The antibody Fv described here covers a mixed surface of strand, loop and short helix on the UPF0260 protein Pput_1301 from Pseudomonas putida, where hydrophobic side chains lie among charged ones. All structures and effects on binding below are inferred by computation, not observed.

Target: MIAENAPFWRRKTLEQLSQQEWESLCDGCGLCCLQKLEDEDDNSVYYTRIACKLLDLDTCQCSDYPNRFAHVPDCIQLTPGKADQFKWLPSTCGYRLVSEGKDLPAWHHLVCGDRQQVHEQRISQSGRMLSEHDVHEDDWEDHLIFRAS

Starting Fv: VH: EVQLQESGPSLVKPSQTLSLTCSVTGDSIYGDAWSWIRKFPGNKLEYMGYIFWYGHIRYHPSLKSRISITRDTSKNQHYLQLSSVTTEDTATYYCANRIPEYWGEGTLVTVSA VL: DIVLTQSPATLSVTPGDSVSLSCRASQSVYKLLHWYQQKSHESPRLLIKYASTLDSGIPSRFSGSGSGTDFTLSINSVETEDFGMYFCQQDYAPIYTFGGGTKLEIK

This is the structural model for those sequences.
Amino acid sequence: MIAENAPFWRRKTLEQLSQQEWESLCDGCGLCCLQKLEDEDDNSVYYTRIACKLLDLDTCQCSDYPNRFAHVPDCIQLTPGKADQFKWLPSTCGYRLVSEGKDLPAWHHLVCGDRQQVHEQRISQSGRMLSEHDVHEDDWEDHLIFRAS
Amino acid sequence: EVQLQESGPSLVKPSQTLSLTCSVTGDSIYGDAWSWIRKFPGNKLEYMGYIFWYGHIRYHPSLKSRISITRDTSKNQHYLQLSSVTTEDTATYYCANRIPEYWGEGTLVTVSA
Amino acid sequence: DIVLTQSPATLSVTPGDSVSLSCRASQSVYKLLHWYQQKSHESPRLLIKYASTLDSGIPSRFSGSGSGTDFTLSINSVETEDFGMYFCQQDYAPIYTFGGGTKLEIK
């Protein structure tokens, strides 16, 4: 029987989540693994289509998630304790949404049961990214896609 | 569904400024650039330039002294101005997004005395 | 400017034939190459993005391959609605450029 109780992301703060609940908030969009540029004048952060060398460009999954810090020391680490710093995450990110007290979107796999909707709704950049191996850093500004904030 | 529509005059006299508007309707294309592309007689396509939503602009080098692309994000429109036109600017003008994957219907602009 | 050279300029075929269209870039554009179809009196239509990814709604008889400087659009078993102009376009270096086109026509 499905209870009238709200799902865990409506009831719990991020620090109350189990590890399994925490990991399940990720929609698999891969956007946090894109290289970002910061405007020195106003601190705006812009996302590029240039992906971390570990990111699978079709699945949007890290190819070596357990060892990612050994390969990419600056890799992003998302923890509940850093929630007030989530403003740079995409506005669709499950971690950002829940940290802001917002609901998950209808295409999120926890809501719809389908992990492919994030790609089919074009939330991810699946198939539209370049590996950082293929683009010189001086050219990254020609590959901007959106502003984080 | 995203749709783009060009509007503006179909006939412009030499030395005048060609001004076109692109209206975008349907789902917003956030995180994209708004562009103008033209097709000359003989099927040659030229990417004229684009403007990103945050204001970053690129123009074709041969046009940079004569072209202006601007946008009004509140109206979901972007604009082309091409000054000092000649008959060699006669073409079908398309508005589009950056790649492009969405194209307007195109508008034929004839430059003739 | 990155120059895209398409060959052949014209390709005459019978419906049911399989064909390949070539696009060569003057320098590497990695996989940032797209293919468009334009029929008479229509706007261009995106077929293939990023060298090999079929755009939504495009029939599976179209496919793309290549990276760097050499790219191919393939049509398996050409249908009558496939006749028209085909263009490649790079989106690696601004300003983006188009190839000169290949006309696919009925033999």
């Amino acid at each position: 029987m499905i209870a009238e109780n709200a799902p865990f992301w409506r009831r719990k703060t991020l620090e109350q989540l189990s590890q399994q609940e925490w990991e399940s908030l990720c929609d698999g969009c891969g956007l946090c693994c894109l290289q970002k540029l910061e405007d020195e004048d106003d601190n705006s952060v812009y996302y590029t289509r240039i992906a971390c060398k570990l990111l699978d460009l079709d699945t949007c999954q890290c190819s070596d998630y357990p060892n990612r810090f050994a390969h990419v020391p600056d890799c992003i680490q998302l923890t509940p304790g850093k929630a007030d710093q989530f403003k740079w995450l995409p506005s669709t990110c499950g971690y950002r949404l829940v940290s802001e007290g917002k609901d998950l979107p209808a295409w999120h796999h926890l809501v719809c049961g389908d992990r492919q909707q994030v790609h089919e709704q074009r939330i991810s950049q699946s198939g539209r990214m370049l590996s950082e191996h293929d683009v010189h850093e001086d050219d990254w500004e020609d590959h901007l896609i959106f502003r984080a904030s | 569904e995203v749709q783009l529509q060009e509007s503006g005059p179909s006939l412009v006299k030499p030395s005048q400024t060609l001004s076109l508007t692109c209206s975008v309707t349907g789902d917003s294309i956030y995180g994209d650039a708004w562009s103008w592309i033209r097709k000359f007689p003989g099927n040659k396509l030229e990417y004229m330039g684009y403007i990103f939503w945050y204001g970053h602009i690129r123009y074709h080098p041969s046009l940079k002294s004569r072209i202006s692309i601007t946008r009004d994000t509140s109206k979901n429109q972007h604009y082309l101005q091409l000054s000092s036109v000649t008959t060699e600017d006669t073409a079908t003008y398309y508005c589009a997004n950056r790649i492009p994957e969405y194209w307007g219907e195109g508008t034929l602009v004839t430059v003739s005395a | 400017d990155i120059v895209l050279t398409q060959s052949p300029a014209t390709l005459s075929v019978t419906p049911g034939d399989s064909v390949s269209l070539s696009c060569r870039a003057s320098q590497s554009v990695y996989k940032l190459l797209h293919w468009y179809q334009q029929k008479s009196h229509e706007s261009p239509r995106l077929l293939i993005k990023y060298a090999s990814t079929l755009d939504s709604g495009i029939p599976s008889r179209f496919s793309g391959s290549g990276s760097g400087t050499d790219f191919t659009l393939s049509i398996n078993s050409v249908e009558t609605e496939d006749f028209g102009m085909y263009f490649c376009q790079q989106d690696y270096a601004p300003i983006y450029t188009f190839g000169g086109g290949t006309k696919l026509e009925i033999k």

Binder residues carry H: or L: for the heavy or light chain, and target residues have no prefix. Numbering is sequential along each chain. Each candidate is made from and compared with the parent, the best design at that point.

The first candidate, H:G31K, puts a long cationic side chain in CDR-H1, where H:Gly31 grazes Ile145 and Phe146. Predicted affinity is about unchanged. The lysine finds no lasting partner, although H:Phe52 now meets Leu144, and the change is not kept.

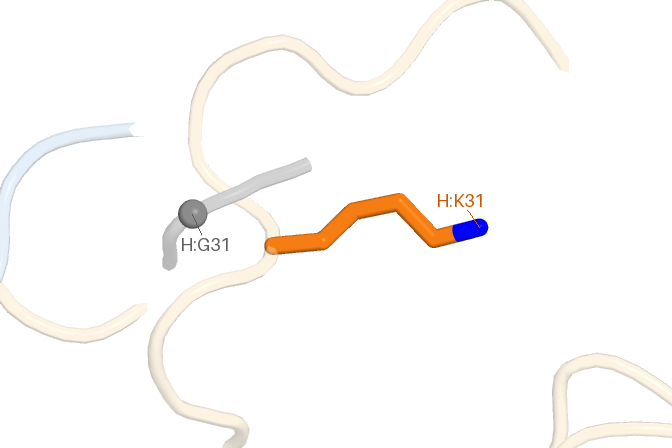
H:G31K, with no target residue near enough to draw; close-ups show the old side chain in gray, the new in orange and target residues in blue. In every panel, a dashed line is a polar contact in that particular model; the text counts only contacts that most of the models share.

H:R98D reverses the charge of H:Arg98 in CDR-H3, which lies near the similarly charged Arg49. The candidate is predicted to bind worse. The model cannot place it reliably, and the arginine may offer something that outweighs the apparent repulsion.

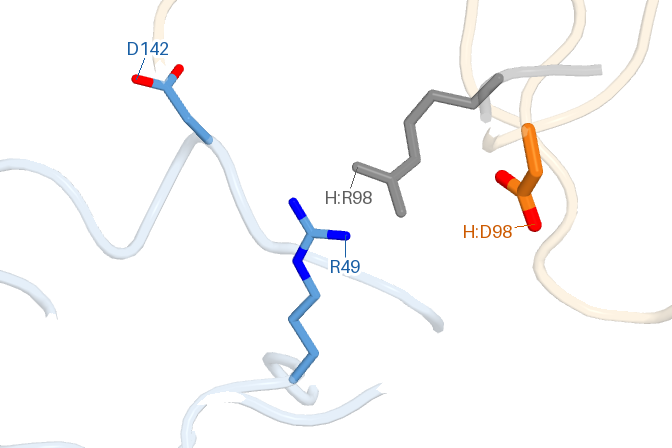
H:R98D laid onto the parent's pose, with Arg49 and Asp142.

In CDR-L3, L:Asp91 forms a salt bridge and a backbone hydrogen bond with Arg49; L:D91N substitutes its neutral amide. This candidate scores below the parent. Its pose is uncertain, but the similar shapes of the two residues suggest that the charge is what matters.

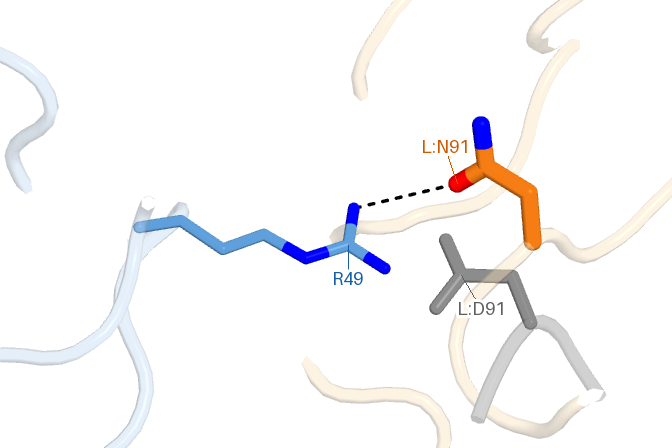
L:D91N beside Arg49.

L:T53W places an indole in CDR-L2, where L:Thr53 has no persistent target contact. Predicted affinity rises, and the candidate becomes the parent. The tryptophan lies against Arg122 and Arg128, plausibly because a broad aromatic face suits both the guanidinium groups and the aliphatic stems of arginines. The pose also shifts: H:Phe52 reaches Glu141 and Leu144, and H:Trp53 reaches Asp39, while light-chain packing against Gly127, Asp134 and Asp142 is lost.

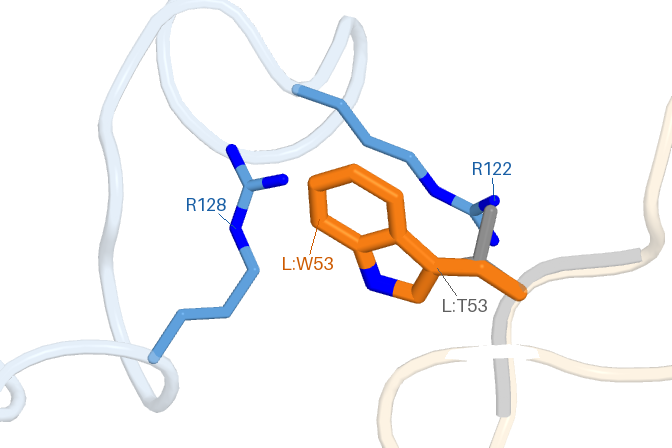
L:T53W with Arg122 and Arg128.

H:R98S replaces the arginine near Arg49 with a small polar residue. By the model, this candidate is far less likely to bind. No dependable pose emerges; serine may leave empty a space that arginine fills.

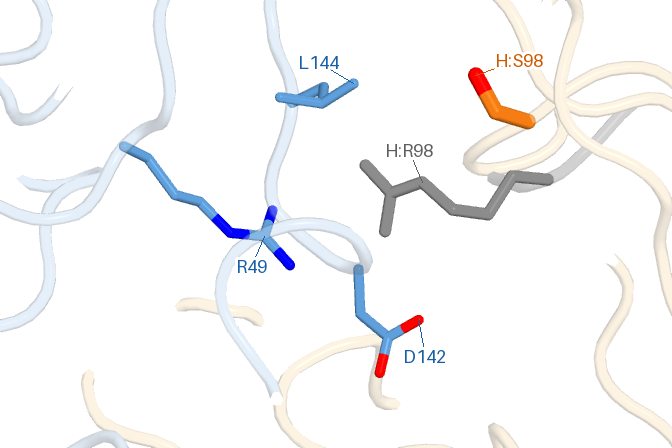
H:R98S with Arg49, Asp142 and Leu144.

H:R98Q offers a longer neutral side chain in the same place, next to Arg49. Predicted affinity falls sharply. The pose is again unresolved, and length with hydrogen-bonding capacity appears insufficient to replace arginine.

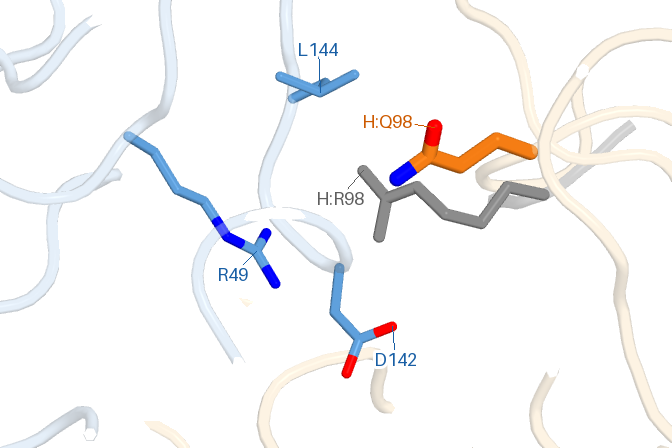
H:R98Q laid onto the parent's pose, with Arg49, Asp142 and Leu144.

H:R98L gives that neighbor of Arg49 a hydrophobic side chain. The change is expected to reduce affinity, and it yields no reliable pose. Since acidic, polar and nonpolar replacements all fare worse, arginine's combination of reach and charge probably matters, though its listed proximity to Arg49 does not explain why. H:Arg98 stays.

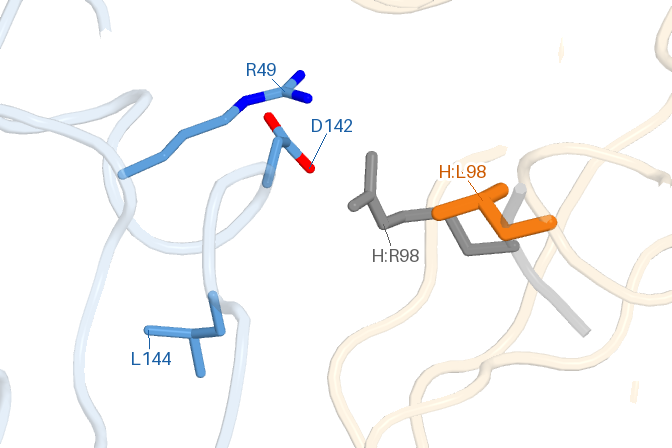
H:R98L with Arg49, Asp142 and Leu144.

L:D91R turns the salt-bridge partner of Arg49 into another arginine. The candidate is predicted to bind much worse. It cannot be positioned with confidence, but a bulky cation replacing an ion pair would be expected to repel and crowd Arg49.

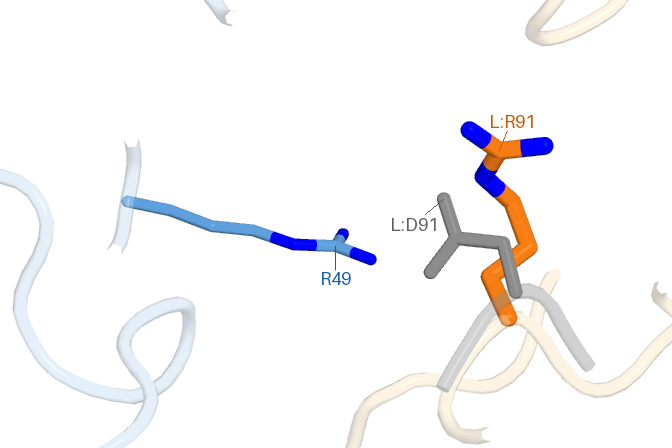
L:D91R laid onto the parent's pose, with Arg49.

H:Y30V shortens a CDR-H1 tyrosine that, in this parent, only brushes Arg147. It scores level with the parent and is set aside. Valine makes no regular contact, L:Pro94 returns to Asp142, and H:Trp53 leaves Asp39. The ring seems to contribute little in this pose.

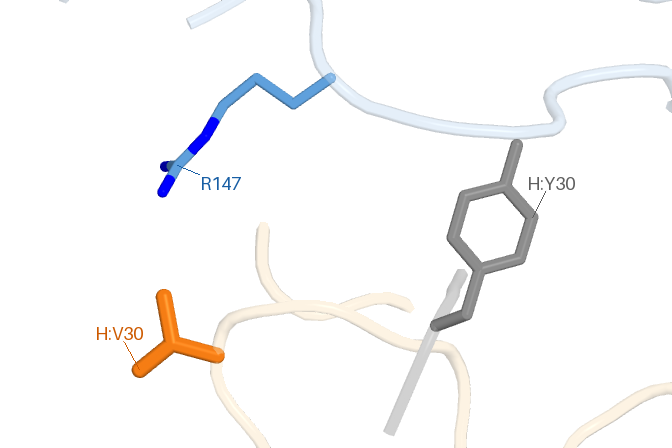
H:Y30V with Arg147.

In CDR-H2, H:Trp53 rests against Asp39 and Tyr46, and H:W53V exchanges it for a compact branched residue. The candidate is predicted to bind better and is carried forward with L:Trp53. Valine keeps the Tyr46 contact as the pose shifts. H:Phe52 moves from Glu141 to Tyr46, H:Tyr30 hydrogen-bonds to Arg147, and H:His56 takes over from H:Tyr54 in bonding to the Glu141 backbone, while H:Tyr50 loses its bond to Asp142. Less bulk may let the loop settle more comfortably.

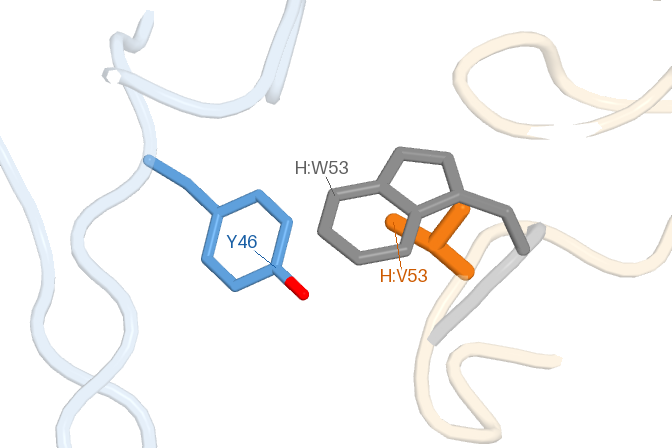
H:W53V with Tyr46.

H:Y54W enlarges the adjacent aromatic residue, which also leans on Tyr46. Predicted affinity holds steady, so the parent remains. The indole spreads over Tyr46, Leu144, Phe146 and Arg147, and the L:Tyr92 backbone bonds to Arg49. However, contacts of H:Tyr30 with Arg147, H:Phe52 with Tyr46 and H:His56 with Glu141 disappear, and the gains and losses may cancel.

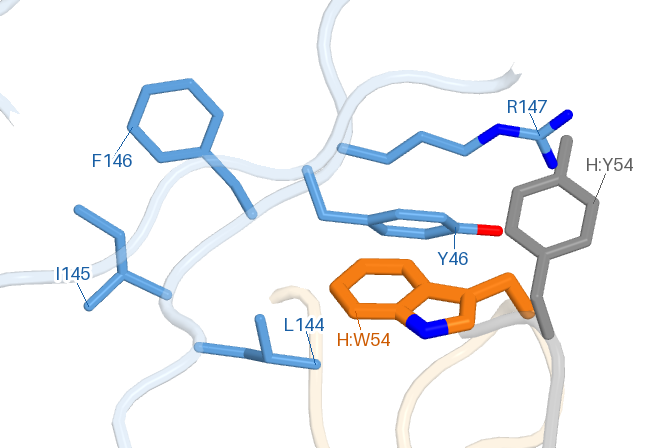
H:Y54W with Tyr46, Leu144, Ile145, Phe146 and Arg147.

L:W53T restores threonine where the tryptophan covers Arg122 and Arg128, this time with H:Val53 present. The candidate scores below the parent. Threonine engages neither arginine, and the pose moves. H:Glu101 and H:Tyr102 make polar contacts with Arg122, but several heavy-chain contacts elsewhere are lost. The indole's apparent benefit thus holds in both backgrounds, and it is retained.

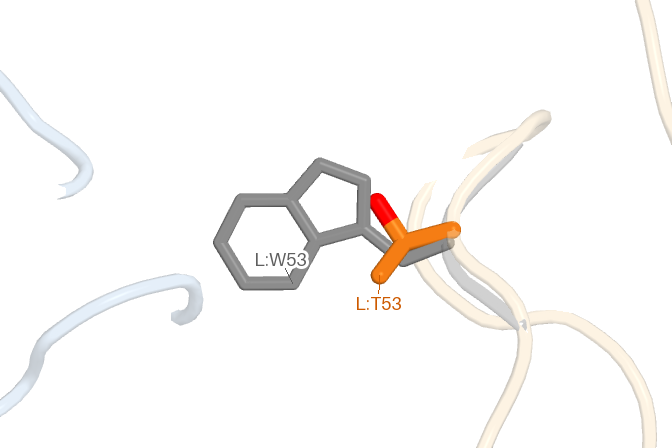
L:W53T, with no target residue near enough to draw.

L:D91E lengthens the acid paired with Arg49 by one methylene. By the model, binding is about equally likely, and aspartate stays. Glutamate preserves the salt bridge, although the backbone hydrogen bond and the contact of H:Phe52 with Tyr46 lapse. Together with the asparagine and arginine results, this suggests that negative charge counts for more than exact length.

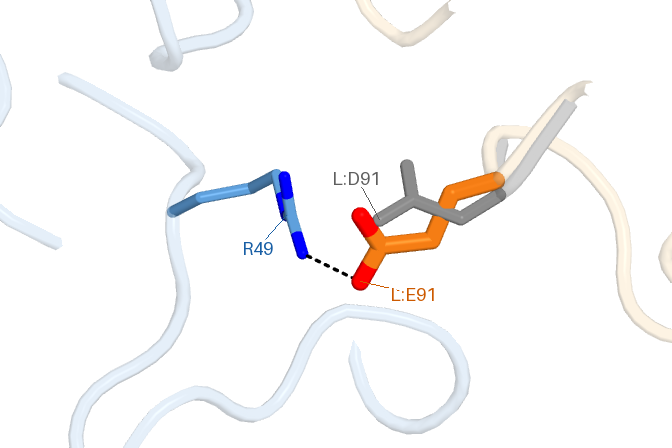
L:D91E beside Arg49.

H:Y54N replaces the CDR-H2 ring lying on Tyr46 with a small amide. The change is expected to enhance affinity and is adopted. Asparagine still touches Tyr46, adds Leu144 and hydrogen-bonds to Glu141. H:Val53 also reaches Leu144, and H:Phe52 moves from Tyr46 to Asp142, while Glu141 loses its backbone bond to H:His56 and its salt bridge to H:Arg58. A short hydrogen-bond donor may suit this boundary between hydrophobic and acidic surface better than either ring.

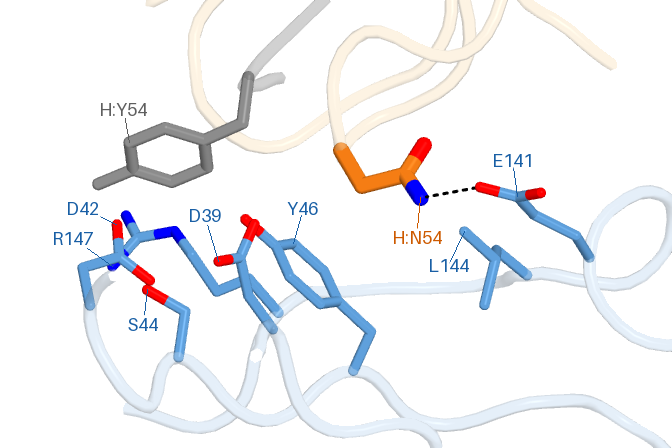
H:Y54N with its surroundings, including Tyr46, Glu141 and Leu144.

L:Y30R alters a CDR-L1 tyrosine that contacts Leu130 and Asp134 and hydrogen-bonds to the latter. The candidate is predicted to bind about as well as the parent and is not kept. Arginine turns to Leu57 and forms a salt bridge with Asp58, apparently trading one set of partners for another of similar value.

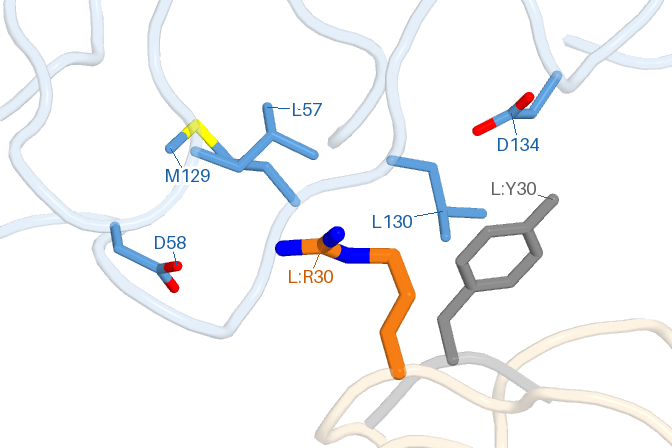
L:Y30R with Leu57, Asp58, Met129, Leu130 and Asp134.

L:Y92S removes a CDR-L3 ring that sits against Leu130. Predicted affinity scarcely moves, and the parent is kept. Serine only skims Arg49, Leu130 and His143, so the ring's packing seems dispensable.

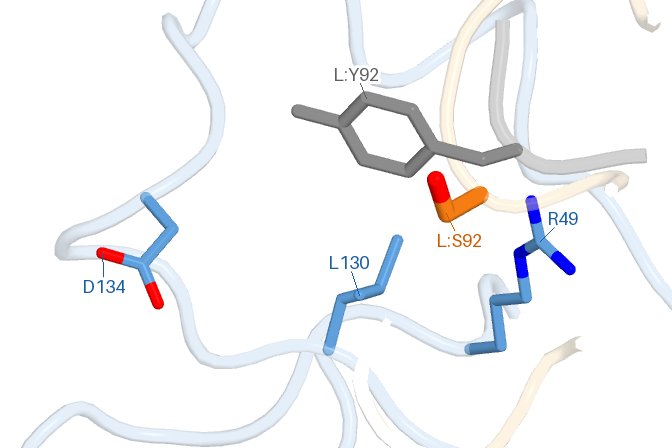
L:Y92S with Arg49, Leu130 and Asp134.

The best design overall combines H:W53V/Y54N with L:T53W. It is predicted to bind far better than the starting Fv, with moderate confidence in the modelled interface.

Final Fv: VH: EVQLQESGPSLVKPSQTLSLTCSVTGDSIYGDAWSWIRKFPGNKLEYMGYIFVNGHIRYHPSLKSRISITRDTSKNQHYLQLSSVTTEDTATYYCANRIPEYWGEGTLVTVSA VL: DIVLTQSPATLSVTPGDSVSLSCRASQSVYKLLHWYQQKSHESPRLLIKYASWLDSGIPSRFSGSGSGTDFTLSINSVETEDFGMYFCQQDYAPIYTFGGGTKLEIK

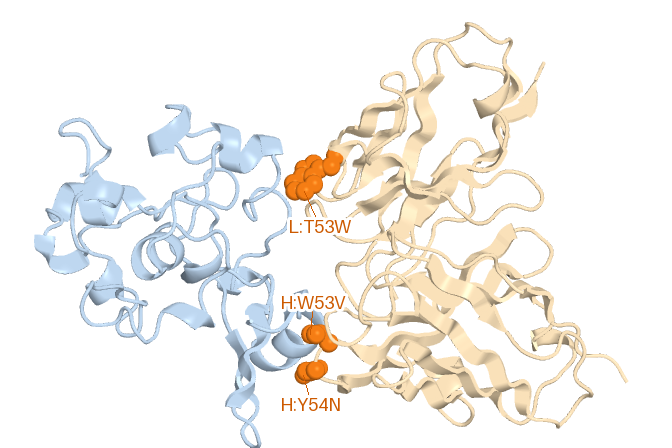
The final complex, with the target in pale blue, the binder in pale orange and the changed side chains as orange spheres.

The predictions favor a binder that meets the target's arginines in two ways: an acid at L:91, aspartate or glutamate, pairs with Arg49, and a broad aromatic residue at L:53 covers Arg122 and Arg128. They also favor arginine at H:98, which in the final model bonds to the Leu144 backbone despite lying near Arg49. Over Tyr46, Leu144 and Phe146, compact CDR-H2 residues do best, with valine at H:53 and asparagine at H:54, the latter also bonding to Glu141. Salt bridges from H:Arg58 to Asp142 and from L:Lys31 to Asp58 accompany these contacts but are untested.

H:30, H:31, L:30 and L:92 each tolerate the one substitution tried, without predicted gain. The model argues against neutralizing or reversing the charge at L:91, replacing H:Arg98 and shrinking L:Trp53 to threonine, and it offers no reward for extra bulk in CDR-H2, even when that bulk touches more of the target.